The target was an anti-sigma factor antagonist from Actinophytocola sp.

Target sequence: MERVLLDLAQEMVGDAVVVRAAGEIDLVSAPEFRSHLERACAHATPPEHVVADLTGVSFLGSAGLSVLLDIDERCRNRHTPLRVVATSPGTVRPLQVTGLDRVLNVVASLTEVPRPR

Starting minibinder sequence: MRRLTEEERERIRRLKERMKERAERFLEEYEEEEEVPDRREKEFLENIYYYADDFPEEFFLRILRRL

Structure prediction before any mutation:
């Protein structure tokens, strides 16, 4: 088996199209990361939204940050907004350094805080 | 292919300076707290701190359009 830096899976959780990632997101693995998120974005229809669940990701590099920013724009344009779940320093710090934590909707958990309507 | 205005170039420069400052602070925090950061994260922070240019110009423009 070739070196595999990233495992990806997609599932529906309520009204979210969730892409779960595990491993490292860098120049080598970013194309597959992008492809899965593009498919999730295309699959979602309002009122659904897309979640990039990076809980299993140990490192989010520049290529992955670029993917997230691009996908965020696509999801916003389709009215199926993107939410990013990031918990480890290897994902949170790159988001904070670049300021993407203020541009993207970053949360600590899919089910962290349910909101009353 | 798009030409950058002088204003856009200056805003990108300031954004890069902010990124360098944040990277320096995070590296200092790891040292002060005697934590061992992930190798890839450490390399990412150091690359930002020393070079501040790990991204294409379009990346910065997209950020700036949303701020």
């Amino acid at each position: 088996m070739e070196r595999v830096l990233l495992d990806l899976a997609q599932e529906m959780v309520g009204d979210a199209v969730v892409v779960r990632a595990a491993g490292e997101i860098d120049l080598v693995s970013a194309p597959e990361f992008r492809s899965h998120l593009e498919r999730a974005c295309a699959h979602a229809t309002p009122p659904e939204h897309v979640v990039a669940d990076l809980t299993g990701v140990s490192f989010l590099g520049s290529a992955g940050l670029s993917v997230l920013l691009d996908i965020d724009e696509r999801c916003r344009n389709r009215h199926t907004p993107l939410r990013v779940v990031a918990t480890s320093p290897g994902t949170v710090r790159p988001l904070q350094v670049t300021g993407l934590d203020r541009v993207l909707n970053v949360v600590a958990s899919l089910t962290e805080v349910p909101r009353p309507r | 292919m798009r030409r950058l205005t002088e204003e856009e170039r200056e805003r990108i420069r300031r954004l890069k300076e902010r990124m360098k400052e944040r990277a320096e602070r995070f590296l200092e925090e790891y040292e002060e707290e005697e934590e061992v950061p992930d190798r890839r994260e450490k390399e990412f922070l150091e690359n930002i701190y020393y070079y501040a240019d790990d991204f294409p110009e379009e990346f910065f423009l997209r950020i700036l359009r949303r701020l």

All structures and effects on binding were predicted computationally, not measured.

Within the binder, R22Y/R40E/E41R sharply decreased predicted affinity, and no reliable pose emerged. In the starting design, binder Arg22 had hydrogen-bonded to the backbone of target Val97, Arg40 had formed salt bridges with target Glu24 and Asp26, and Glu41 had rested against target Arg93. Both charge reversals plausibly introduced repulsion, although the changes were not separated.

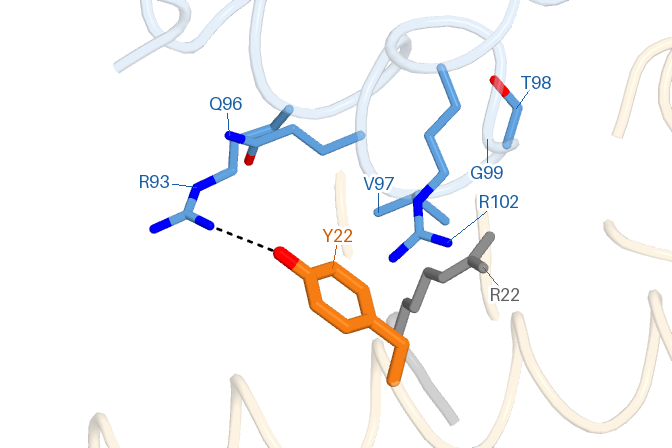
R22Y near target Arg93, Val97 and Arg102, with the old side chain gray, the new one orange and target residues blue. These views use one predicted model apiece and draw its polar contacts as dashes; only those that persist from model to model count as bonds in the text.

The F59K/R66E mutant was predicted to bind far worse than the incumbent, still the starting design, and could not be placed with confidence. Binder Phe59 had covered target Leu65, Leu69 and Leu100, while Arg66 had paired with target Asp72. Lysine probably suited that hydrophobic patch poorly, and glutamate may have repelled the aspartate.

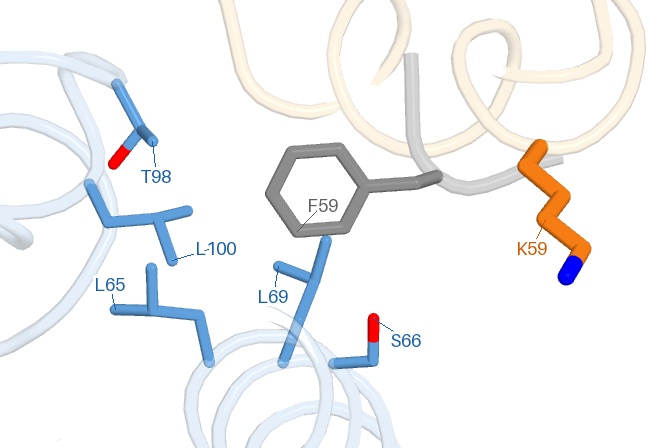
F59K, laid onto the earlier pose, with target Leu65, Leu69 and Leu100.

With F55T, the binder appeared in the model to bind less tightly. Its loop residue Phe55 had contacted target Ser62, Leu65 and Thr98, whereas threonine made no consistent contact. Binder Phe59 also lost target Ser66 and Leu69, suggesting that the larger ring had supported neighboring packing.

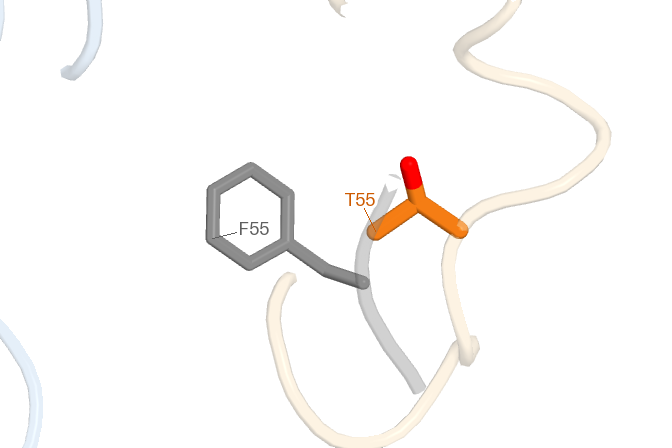
F55T, with the old binder laid onto the new pose and no target residue close enough to draw.

The net prediction for F60L was improved binding, and this mutant became the incumbent. Neither side chain at this position in the binder's third helix steadily touched the target. Binder Leu67 gained contact with target Val103 while Phe59 lost target Leu100, so the benefit may have been an indirect adjustment of the helix.

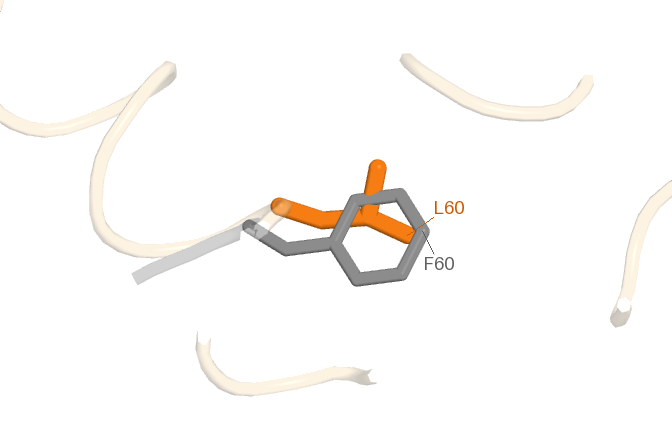
F60L, with no target residue close enough to draw.

The computed outcome of R40W for target engagement was a large loss. Tryptophan, in the binder's second helix, still lay against target Phe59 and hydrogen-bonded to target Glu24, but arginine's salt bridges to Glu24 and Asp26 were gone. This acidic pair evidently favored a positive charge over aromatic bulk.

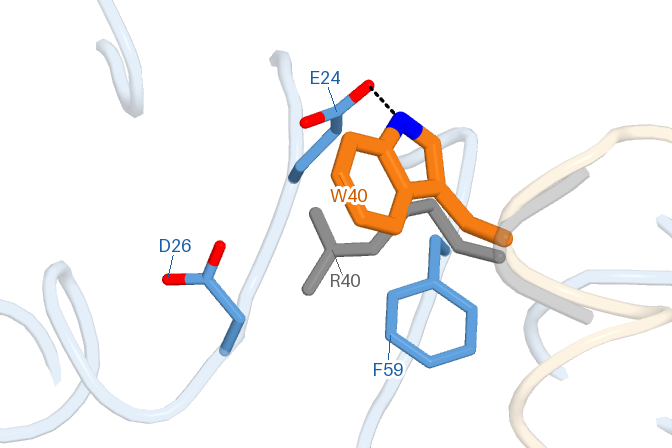
R40W with target Glu24, Asp26 and Phe59.

The A23G/R62K/I63V changes greatly decreased the binder's predicted affinity. Binder position 23 only grazed target Val97 before and after, and Val63 kept isoleucine's contact with target Leu100. Lys62 retained the salt bridge to target Asp70 and gained a hydrogen bond to Ser66, but lost Glu73 and Leu69. Glycine may have destabilized the binder's first helix, though this mutant could not distinguish among the changes.

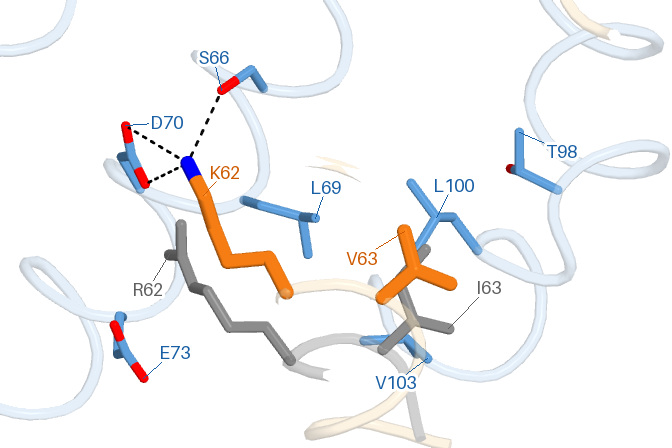
R62K and I63V with target Ser66, Asp70, Glu73 and Leu100.

The I63V mutant was predicted to bind about as well as the incumbent and was not retained. Valine, one methylene shorter, still reached target Leu100, and binder Phe59 regained contact with that residue. This change alone was therefore unlikely to explain the preceding loss.

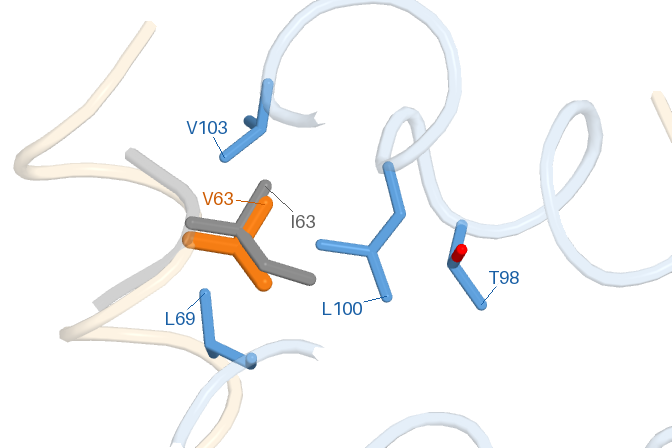
I63V with target Leu69, Thr98, Leu100 and Val103.

With A52P/R62K, the binder was modelled as binding more tightly, and both changes joined F60L in the incumbent. Binder Lys62 gave up arginine's salt bridge to target Glu73, but kept Asp70 and Leu69 and added a hydrogen bond to Ser66. Position 52 had no stable target contact, although proline may have stiffened its loop. Neither change could be credited alone, but the tolerance of lysine cast further suspicion on A23G in the earlier triple mutant.

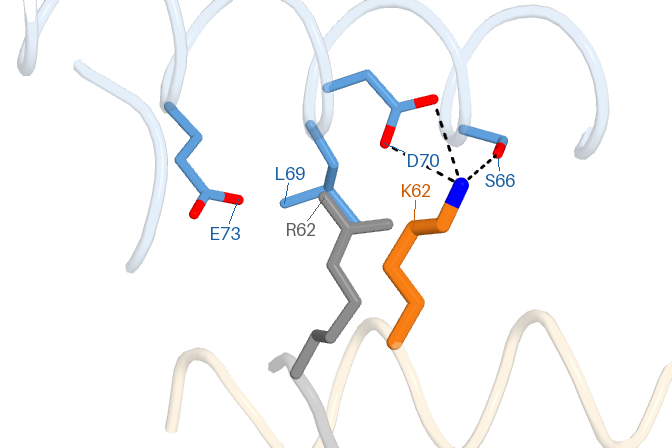
R62K with target Ser66, Leu69, Asp70 and Glu73.

For E41S/F44L, the overall prediction was poorer binding. Binder Glu41 had lain against target Pro89, Gly90 and Arg93, whereas serine offered only a hydrogen bond to the Gly90 backbone. Binder Leu44 kept target Pro94 but lost phenylalanine's contacts with target Phe59 and Gly61. The smaller pair probably covered too little surface.

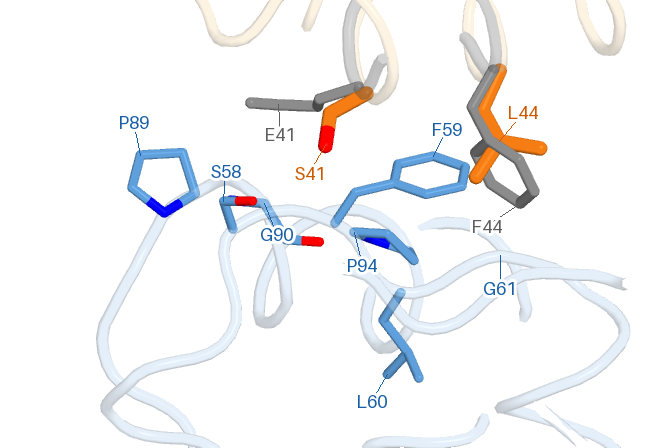
F44L and E41S with target Phe59, Gly61, Pro89, Gly90 and Pro94.

The predicted outcome of R3E/E8D/A23G was a marked loss of engagement. Binder positions 3 and 8 made no lasting target contact, and Gly23, like alanine, merely brushed target Val97. Binder Glu41 lost target Gly90 and Leu45 lost Val97, but the contacts hardly explained so large a decline. Glycine and aspartate both favor helices less than the residues they replaced, so a weakened first helix was plausible.

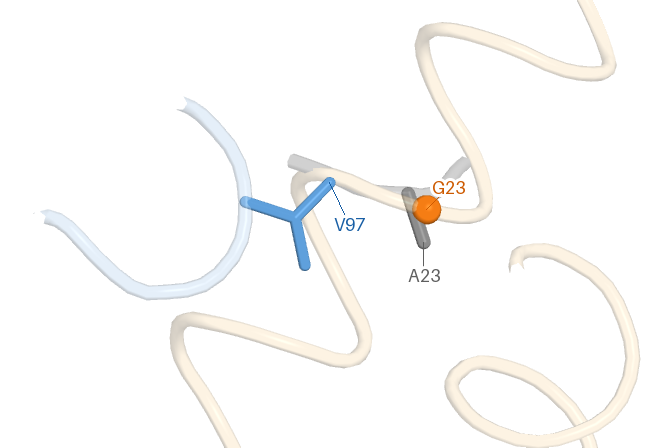
A23G beside target Val97.

Introducing E29Y/F44M/L45Y substantially lowered the binder's computed affinity. Binder Tyr29 lost glutamate's salt bridge to target Arg93, and Met44 retained only target Pro94, as leucine had. Binder Tyr45 added Arg93 to its existing Val97 contact, and Glu41 formed a salt bridge with Arg93, apparently without compensating. Both mutants lacking Phe44 had thus declined, though each carried other changes.

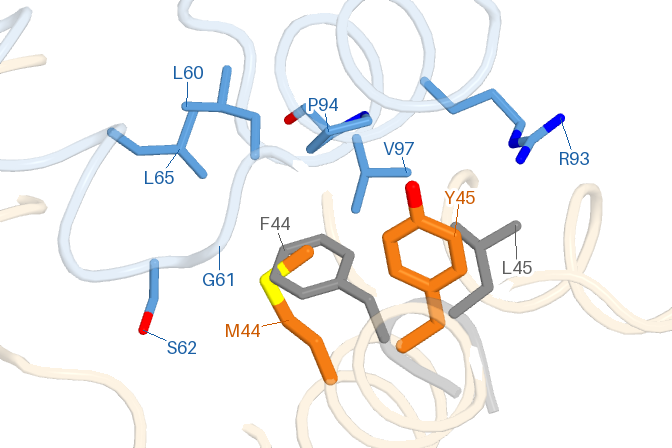
F44M and L45Y with target Leu65, Arg93, Pro94 and Val97.

The E24K mutant was expected to bind about as well as the incumbent, which was kept. This position in the binder's first helix had no persistent target contact with either charge, which probably explained the indifference.

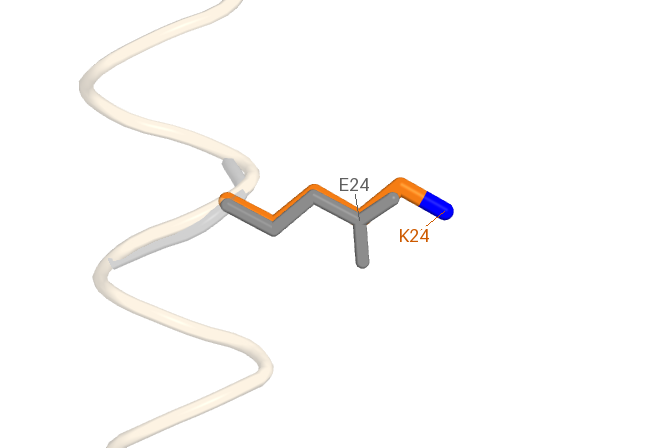
E24K, with no target residue near enough to show.

With R3E/I48A/Y49A, the binder was predicted to bind more tightly, and all three changes entered the incumbent. Binder positions 3 and 49 had no regular target contact, and Ala48 scarcely reached target Val97, against which isoleucine had packed. Binder Ala23 now packed against Val97 and Phe44 gained target Leu65, while Leu45 loosened from Val97 and Glu29 lost its salt bridge to target Arg93. Removing bulk may have let the helices settle differently, but no change was isolated.

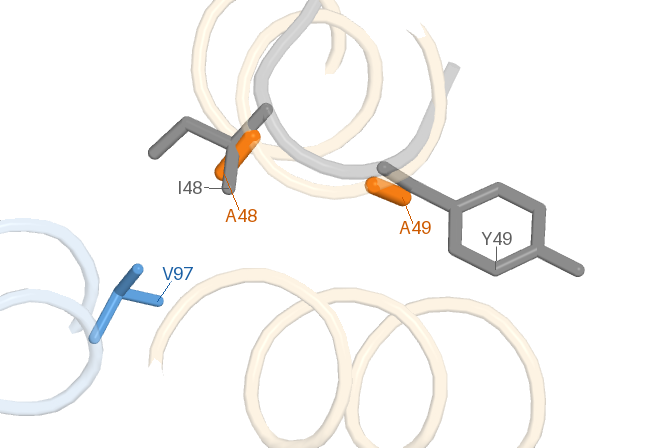
I48A and Y49A with target Val97.

The net prediction for R40H/L45F was much poorer binding. Binder His40 kept target Phe59 but replaced the salt bridges to Glu24 and Asp26 with a hydrogen bond to Glu24. Binder Phe45 pressed more closely on target Arg93 and Val97, while Ala23 lost Val97. Histidine, being shorter and mostly neutral, probably shared tryptophan's shortcoming, though crowding at position 45 may have contributed.

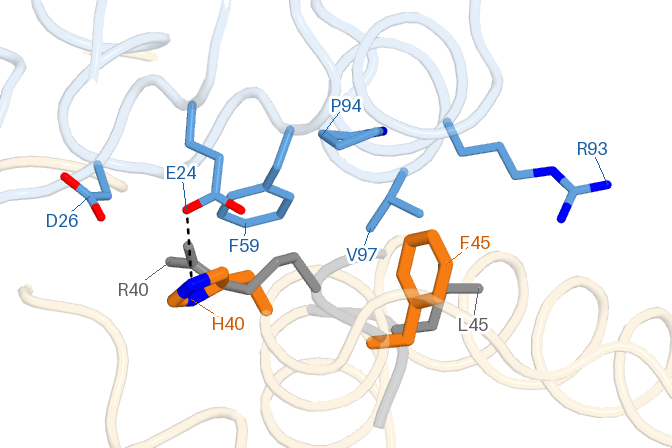
R40H and L45F with target Glu24, Asp26, Phe59, Arg93 and Val97.

The modelled outcome of A23V/E41D was a large loss of engagement. Binder Val23 still touched target Val97, and Asp41 kept target Pro89 and formed a salt bridge with Arg93 but lost Gly90. Binder Arg40 lost its bridge to target Asp26, and Phe44 lost target Phe59 and Leu65. Either the branched valine or the shorter acid could have disturbed the seating of the second helix.

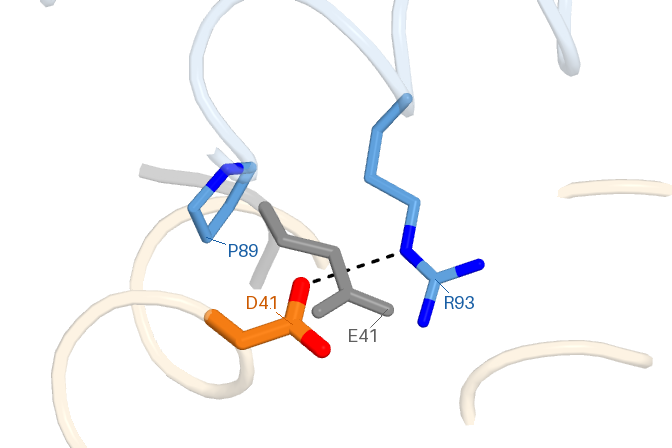
E41D with target Pro89 and Arg93, the old binder laid onto the new pose.

Within the binder, E41D/L45E/K62R strongly decreased predicted affinity. The pose shifted, neither binder Asp41 nor Glu45 held a target contact, and Arg40 lost both salt bridges. Binder Arg62 regained target Glu73 but gave up Ser66. Because arginine had served there in earlier incumbents, the second-helix changes were the likelier cause, perhaps through placing a charge near hydrophobic target Val97.

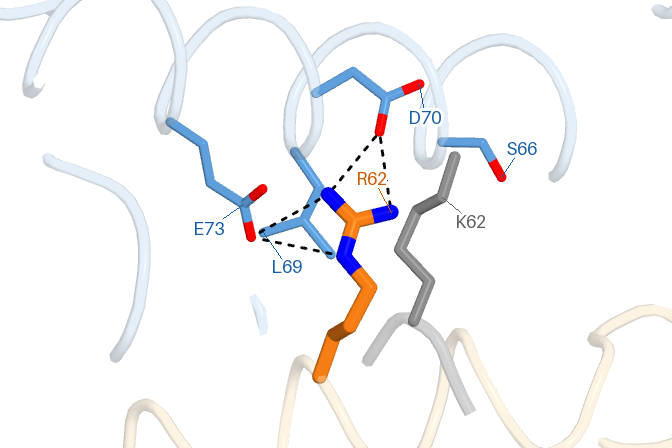
K62R with target Ser66, Leu69, Asp70 and Glu73.

The best design carried R3E/I48A/Y49A/A52P/F60L/R62K and was predicted, with a confident interface, to bind far better than the starting design.

Final sequence: MRELTEEERERIRRLKERMKERAERFLEEYEEEEEVPDRREKEFLENAAYYPDDFPEEFLLKILRRL

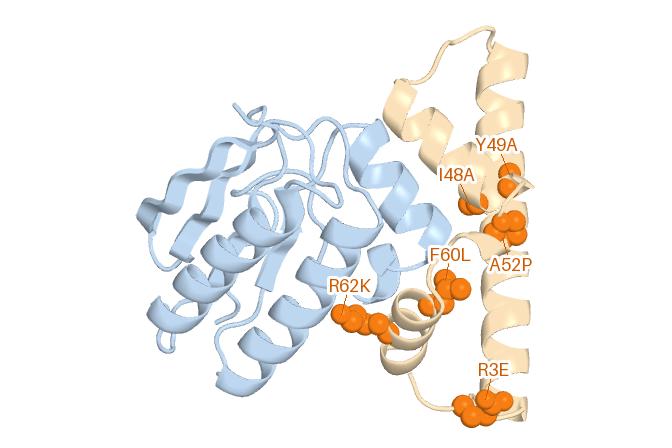
The final complex, with the target pale blue, the binder pale orange and side chains differing from the start as orange spheres.

Overall, the predictions favored a hydrophobic center flanked by complementary charges. Binder Met19, Arg22, Ala23, Phe26 and Phe44 surrounded target Val97, with Arg22 bonding to its backbone. Binder Phe44 and Phe59 covered target Leu65, and isoleucine or valine at 63 met target Leu100. At the edges, the favored binder residues were Arg40 for target Glu24 and Asp26, Glu41 against target Pro89, Gly90 and Arg93, lysine or arginine at 62 for target Asp70, and Arg66 for target Asp72. Gains accompanied smaller side chains at binder positions 48, 49 and 60 and proline at 52, all with little direct contact.

The predictions disfavored replacing binder Arg40 or shrinking Phe55, each of which was tested alone. Evidence from combined changes also argued against replacing binder Phe44 or Phe59, shortening Glu41, reversing the charge at 41 or 66, placing glycine or valine at 23, and placing an aromatic or acidic residue at 45.